# A helical minibinder against OpuCA

The starting design was a three-helix, 78-residue minibinder against the carnitine transport ATP-binding protein OpuCA from Planctomycetota, possibly just one domain of it.

Target: MTTINANLETKVQNVMQRHPVTIHDYQTVHDAVDTMTEHHVSALPVVDDGHYLKGILTLNDLVRLVQDAERTLESDLAIYDTSFLVADIIRETLGTDEVASVMSGVMFKVKQEDTLKSAAKLMIEHQLHHLPVVGKDMKLLGILSSMDFVRLVADAT

Starting binder: MSEEEVKKEIIEKLKEKGRKIREAAYKMYKEGKISDEQYEEALKFARYFEELARAYEKGDLEKMYEVIDEIIEALLNQ

Backbone model:
């Protein structure tokens, strides 16, 4: 018996957030930041009107894009936080850009019946912290985050 | 519940999990139920939760993900 007993053989569907907050690709980065702030999320699956996955937009990706544009923020990552200050900077720098122009495409995704182990390997290998969970024809079913693994460890007996 | 109250509650839960891991691990180690290596691994996870709580309190997103990745890597290596 160990004090850390996390079941990585369990399926993604047992852990994922089933009703993730989403955004459309035709909305603006300003809209995306407002949505992230309002719902306290750091990633938004990008969907079409049929709820099919088109991409993903993360706060970290937006921060990196701001840093590339400003060049002075790269060495000061520790001074920003996920509060309104970071959100204001993103709105000022990228706010009128369309989500479609800044989002990541659907390169990495998992199915609800995949194991947490396989999802974890994908996250570590590609430095990902959010994975959309899709079903038939790319229908969005949920989102898995690296924080979900923390919760799994915290709940282990 | 306000955003600040939710954040405080999450931070306290993370600190509490770290304390519980330390306490359980120490008890089992003293009772001879786990090895030196298992005890040190448990202490490493307790430290991760404590570091995560601190990073979350500061809003340090990069540090948060760094600690989370270490937790995931540790789970994969079990």
């Amino acid at each position: 018996m160990t004090t850390i007993n996390a079941n990585l053989e369990t399926k993604v569907q047992n852990v994922m957030q089933r009703h993730p907050v989403t955004i459309h690709d035709y909305q603006t980065v300003h809209d995306a930041v407002d949505t992230m702030t309002e719902h306290h999320v750091s990633a938004l699956p990008v969907v079409d009107d049929g709820h099919y996955l088109k991409g993903i937009l993360t706060l970290n990706d937006l921060v990196r894009l701001v840093q590339d544009a400003e060049r002075t923020l790269e060495s000061d990552l520790a001074i920003y936080d996920t509060s309104f200050l970071v959100a204001d900077i993103i709105r000022e720098t990228l706010g009128t850009d369309e989500v479609a122009s800044v989002m990541s495409g659907v390169m990495f995704k998992v199915k609800q019946e995949d194991t947490l182990k396989s999802a974890a390997k994908l996250m570590i290998e590609h430095q990902l912290h959010h994975l959309p969970v899709v079903g038939k024809d790319m229908k969005l079913l949920g989102i898995l985050s690296s924080m979900d693994f923390v919760r799994l460890v915290a709940d282990a007996t | 519940m306000s955003e600040e109250e939710v954040k405080k509650e999450i931070i306290e839960k993370l600190k509490e999990k770290g304390r519980k891991i330390r306490e359980a691990a120490y008890k089992m180690y003293k009772e001879g139920k786990i090895s030196d290596e298992q005890y040190e691994e448990a202490l490493k996870f307790a430290r991760y939760f404590e570091e995560l709580a601190r990073a979350y309190e500061k809003g340090d997103l990069e540090k948060m993900y760094e600690v989370i990745d270490e937790i995931i890597e540790a789970l994969l290596n079990q």

The binder's third helix laid Ile68, Ile72, Leu75 and Leu76 along a largely nonpolar target surface that included Ala120, Ile124, Phe149, Val150 and Val153. Nearby, binder Tyr65 and Asp69 hydrogen-bonded to target Ser42 and His129, respectively. The second helix contributed Phe45, Phe49 and Leu52, while the first touched only lightly.

Structures and outcomes were computed, not measured, with each change judged by its modelled interface. Each variant mutated the template, the best binder so far.

## The edges of the interface

Met28Glu with Tyr65Gln ranked lower than the start. Binder Glu28 only grazed target Met1, and Gln65 hydrogen-bonded to target His129 instead of Ser42. Both mutations gave up nonpolar surface, which may have been the cost.

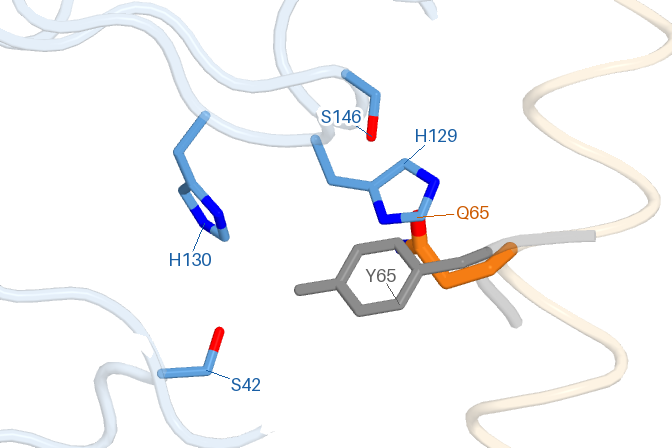
Tyr65Gln near target Ser42 and His129, with the old side chain gray, the new one orange and target residues blue. Dashes in these pictures mark polar contacts in a single prediction; the description keeps to bonds found in a majority of the models.

Ile10Asp with Lys17Ala was a better predicted binder and became the template. Binder position 10 had no steady contact before or after, and Ala17 lay against target Ala154 as the lysine had, so the contacts did not explain the gain.

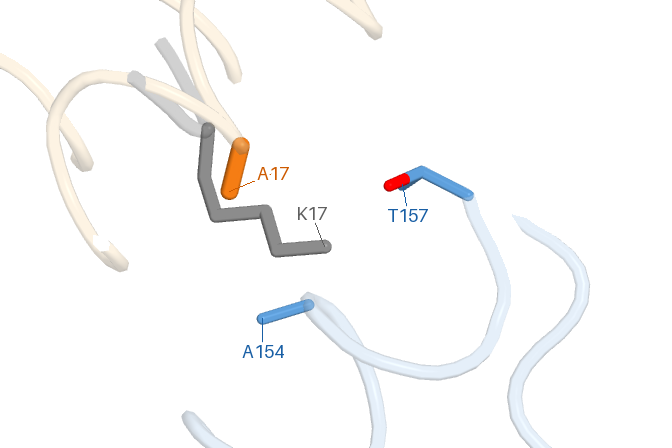
Lys17Ala beside target Ala154 and Thr157.

## The second and third helices

Phe45Tyr with Phe49Tyr was predicted to impair binding. Binder Tyr45 stayed on target Ile4, but Tyr49 lost target Val150. Hydroxyl groups may be awkward on so nonpolar a surface.

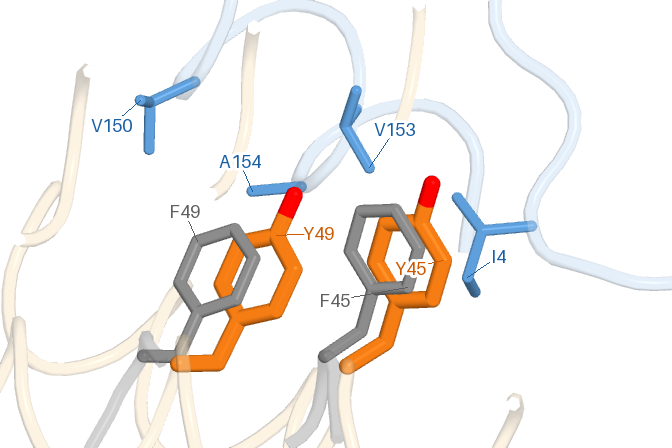
Phe45Tyr and Phe49Tyr with target Ile4, Val150, Val153 and Ala154.

With Leu52Ala, Ile68Ser, Asp69Glu and Leu76Asn, predicted affinity fell sharply, and the binder could not be placed reliably. The replaced leucines and isoleucine had covered target Val150, Ser146, Ala120 and Lys121; smaller or polar side chains probably buried too little.

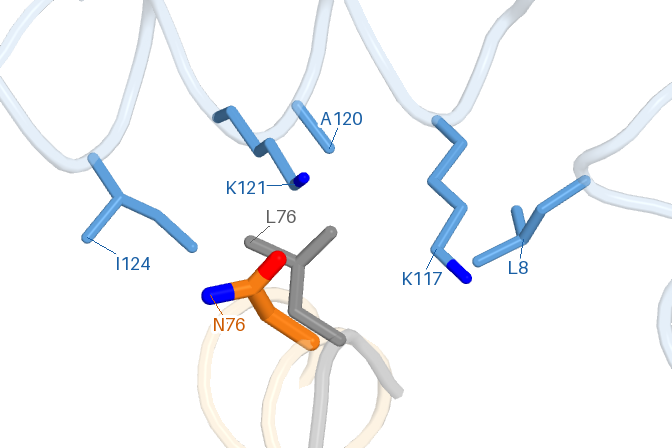
Leu76Asn among target Lys117, Ala120, Lys121 and Ile124.

Phe45Ile, Tyr65Arg, Asp69Phe and Leu76Lys together ranked far lower, leaving the binding position uncertain. Phenylalanine could not replace binder Asp69's hydrogen bond to target His129, and Lys76 would bring a like charge toward target Lys121. Either could have contributed.

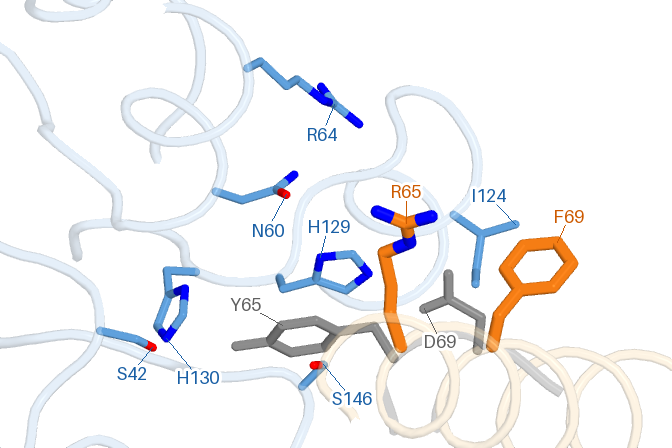
Tyr65Arg and Asp69Phe, laid onto the earlier pose, near target Asn60, Ile124 and His129.

Leu14Met, Leu52Val, Glu62Lys and Tyr65Glu were jointly predicted to improve binding, and all were carried forward. The binder shifted. Its Met14 now rested on target Met147 and Val150, while Val52 left Val150 and Lys62 only brushed the target. Binder Glu65 stayed against target His129 and accepted a hydrogen bond from target Asn60, and binder Glu5 gained a backbone hydrogen bond with target His40. The credit could not be divided.

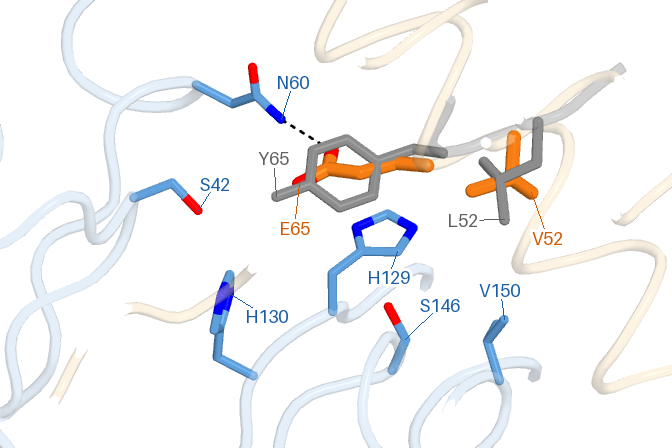
Tyr65Glu and Leu52Val with target Asn60, His129 and Val150.

Ile72Met with Gln78Arg made a poorer predicted binder. Binder Met72 kept the isoleucine's partners, target Ala120, Ile124, Ser146 and Phe149, and added Met123; Arg78 merely skimmed target Ile4. Longer reach brought no net benefit, perhaps because a flexible methionine costs more to fix in place.

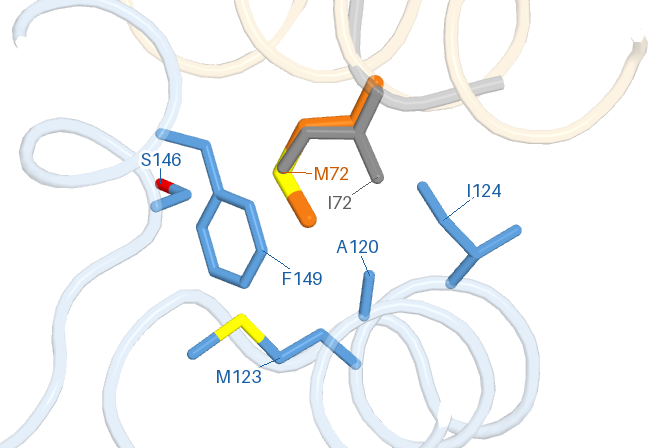
Ile72Met among target Ala120, Met123, Ile124, Ser146 and Phe149.

Phe49Tyr, Asp60Ala, Leu61Ala and Glu65Gln were predicted to be very harmful together. The binder moved, its Ala61 leaving target Leu59 and its Gln65 exchanging target Asn60 for Ser146. Although binder Tyr49 hydrogen-bonded to the backbone of target Val150, binder Ile68 lost target Met147 and binder Asp69 lost target Ile124. The new bonds apparently did not repay the lost packing.

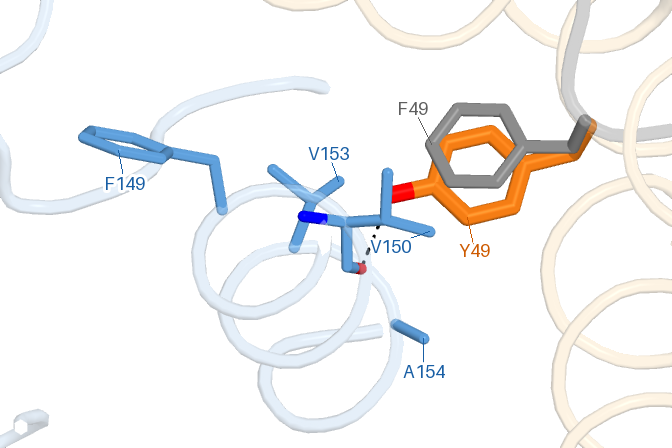
Phe49Tyr beside target Phe149, Val150, Val153 and Ala154.

## The binder's N-terminus and third helix

Ser2Asn, Glu3Val, Leu61Thr and Glu73Trp lowered predicted affinity. Binder position 3 moved from target Val21 to Ser42, Thr61 lost target Leu59, and Trp73, despite its size, hardly met target Ile124. Threonine was probably too short to stand in for leucine.

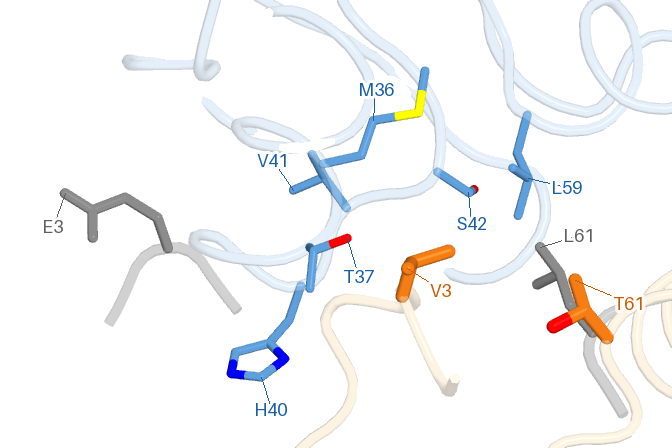
Glu3Val and Leu61Thr near target His40, Ser42 and Leu59, with the old binder laid onto the new pose.

The variant carrying Glu3Lys, Leu61Gln, Glu65Asp and Ile72Val ranked much lower. Binder Lys3 left target Val21, and Gln61 left target Leu59. Binder Asp65 and Val72, each a carbon shorter than before, lost target Asn60 and Ser146 respectively, suggesting that length mattered even when chemistry was conserved.

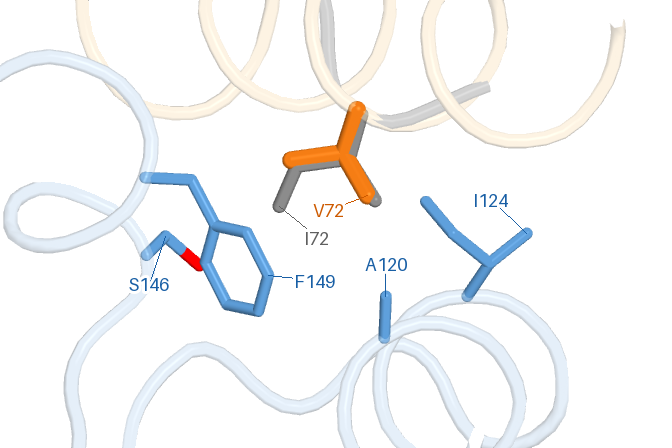
Ile72Val among target Ala120, Ile124, Ser146 and Phe149.

Glu5Met, Phe49Leu, Lys58Arg and Asp60Glu were predicted to impair binding severely. Binder Glu5 had hydrogen-bonded with target His40, Ser42, His130 and Arg151, whereas Met5 held nothing steadily. In the shifted complex, binder Leu49 also abandoned target Val150 and Val153 for Val66, so both polar and nonpolar anchoring were disturbed.

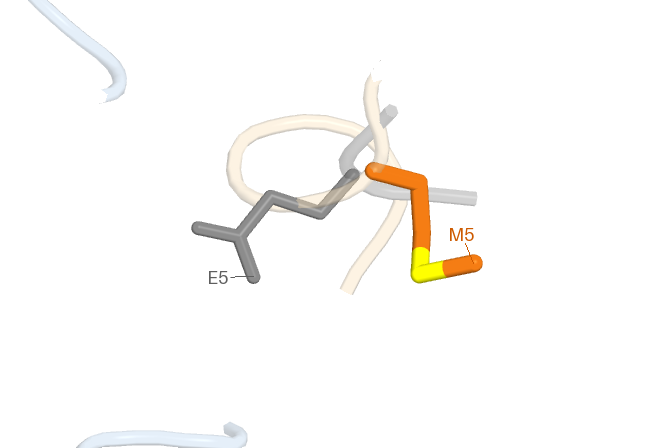
Glu5Met, with the old binder laid onto the new pose and no target residue close enough to draw.

Asp10Asn with Ile72Leu ranked lower. By now binder Asp10 formed a salt bridge with target Arg151, which neutral asparagine could not sustain. Binder Leu72 gained target Met123 but lost Ala120 and Ser146, so either charge or shape may have been responsible.

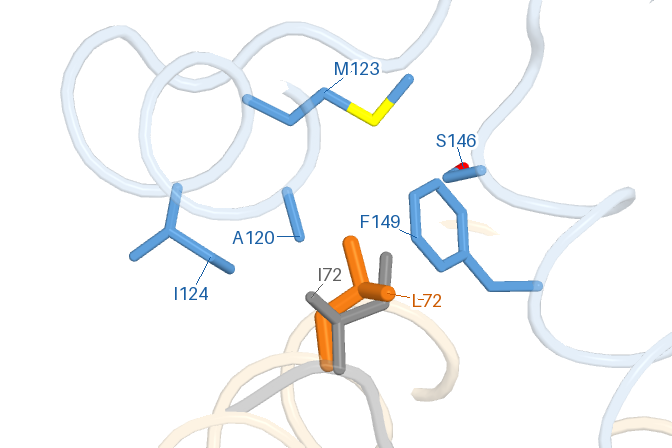
Ile72Leu with target Ala120, Met123, Ile124, Ser146 and Phe149.

## Polar sites and their nonpolar neighbours

Predicted affinity fell with Ala25Leu, Met28Gly, Phe49Leu and Glu65Lys. Binder Leu25 found no partner, Gly28 lost target Met1, and Leu49 kept target Val153 but not Val150. Binder Lys65, unable to accept a side-chain hydrogen bond, lost the link to target Asn60.

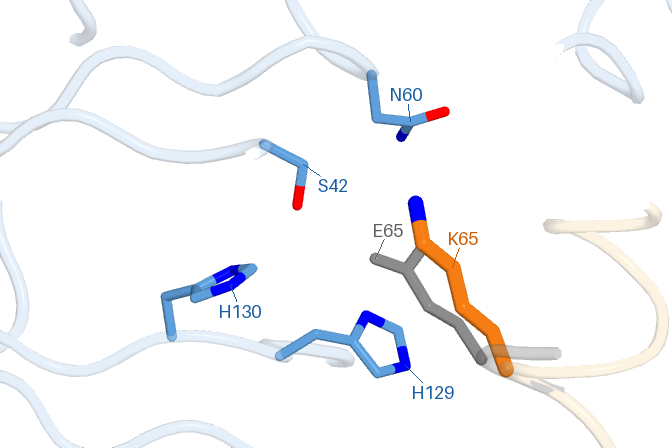
Glu65Lys near target Ser42, Asn60, His129 and His130.

Lys20Phe, Leu61Gly, Asp69Ala and Glu73Leu gave a far poorer predicted binder with no dependable placement. The mutations removed the binder side chains that had hydrogen-bonded to target His129 and the Thr157 backbone, along with the leucine on target Leu59. Glycine may also have loosened the third helix.

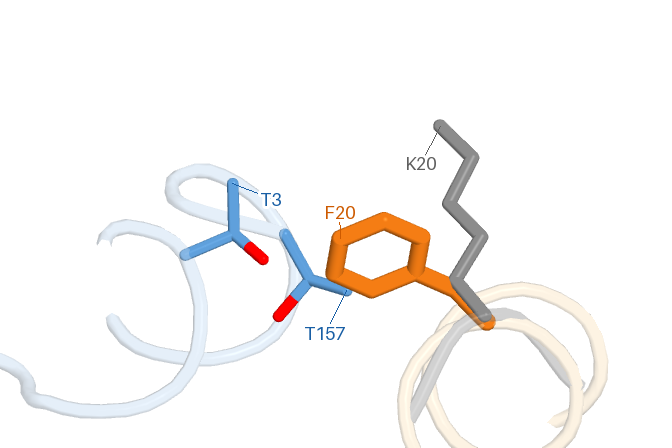
Lys20Phe, laid onto the earlier pose, near target Thr3 and Thr157.

Val6Ile, Ala17Leu, Ile72Phe and Leu76Met ranked far lower. Binder Ile6 stayed on target Met147, and the others spread further: Leu17 to target Val153, Phe72 to target Met123 and His129, and Met76 to target Ile4 and Phe149. The binder shifted, however, suggesting that the extra bulk displaced a snug fit.

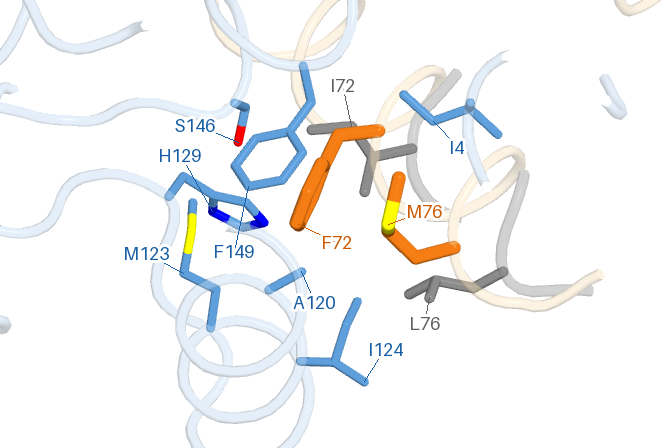
Ile72Phe and Leu76Met among target Ile4, Met123, Ile124 and Phe149, with the old binder laid onto the new pose.

Glu5Val, Ile21Val, Leu75Lys and Gln78His were predicted to be strongly harmful, and no convincing complex emerged. Valine lacked binder Glu5's hydrogen-bonding side chain, while Lys75 put a charge where leucine had met target Leu8 and Val153, a plausible burial penalty.

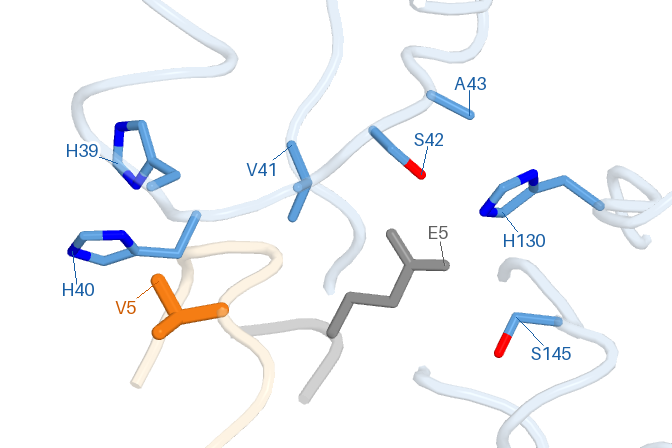
Glu5Val, laid onto the earlier pose, near target His40, Ser42 and His130.

Glu3Pro, Glu9Met, Gln38Glu and Glu73Leu ranked higher and formed the new template. Binder Pro3 settled on target His40, and Leu73 kept the contact with target Ile124, now with a better-matched nonpolar side chain. Binder Met9 and Glu38 made no steady contact. Elsewhere, binder Tyr56 gained target Met147 and binder Leu61 gained target Ser42. Binder Glu5 lost its backbone bond to target His40, which was evidently dispensable.

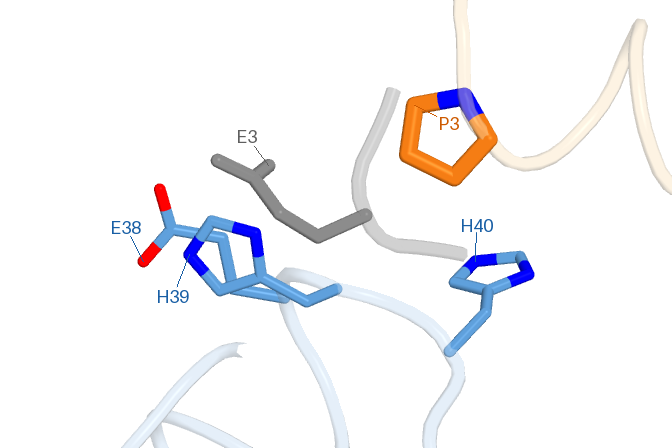
Glu3Pro beside target Glu38, His39 and His40, with the old binder laid onto the new pose.

Pro3Glu, Asp10Ile, Ala17Val and Ile72Phe sent predicted affinity steeply down, leaving the binder's position unresolved. Isoleucine could not keep the salt bridge to target Arg151, and the larger binder residues at 17 and 72 may have crowded the interface.

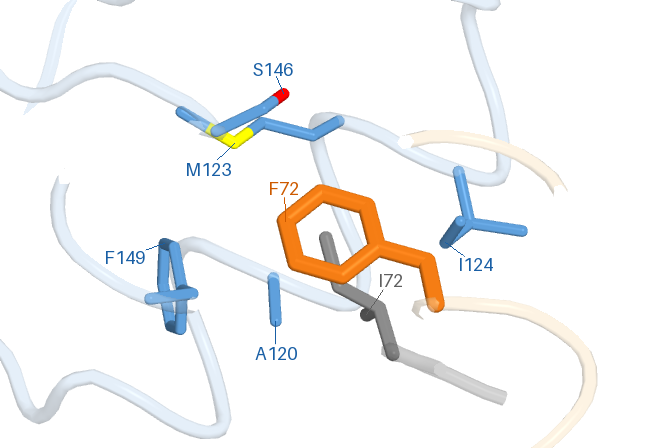
Ile72Phe with target Ala120, Met123, Ile124, Ser146 and Phe149.

## The whole interface

The best design was the template that gained Glu3Pro, Glu9Met, Gln38Glu and Glu73Leu, on top of Ile10Asp, Lys17Ala, Leu14Met, Leu52Val, Glu62Lys and Tyr65Glu. It ranked far higher than the start, with a confidently predicted interface.

Final binder: MSPEEVKKMDIEKMKEAGRKIREAAYKMYKEGKISDEEYEEALKFARYFEEVARAYEKGDLKKMEEVIDEIILALLNQ

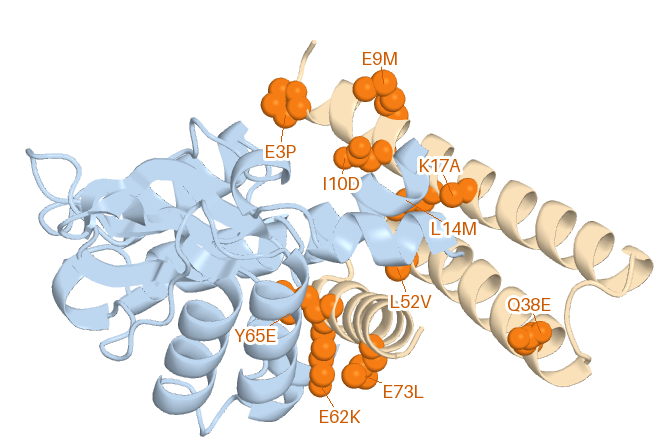
The final complex, with the target pale blue, the binder pale orange and side chains that differ from the start as orange spheres.

Because mutations always came in groups, preferences at single positions remain inferences. The predictions favor a closely fitted nonpolar core. Binder Ile68, Ile72, Leu73, Leu75 and Leu76 covered the target surface around Ala120, Ile124 and Phe149, while Met14, Phe45 and Phe49 covered target Ile4, Met147, Val150 and Val153. Leucine suited binder position 61, against target Leu59, and alanine suited 17, against target Ala154.

Around that core, the predictions favor acidic binder residues: Glu65 for target Asn60, Asp69 for target His129 and Asp10 for target Arg151. Binder Lys13 and Lys20 supplied partners for target Asp155 and the Thr157 backbone.

They disfavor polar or charged replacements in the core, tyrosine or leucine at binder position 49, and loss of Leu61 or Asp69. Binder Ile72 looks best left alone, since every variant that shortened, enlarged or reshaped it ranked lower.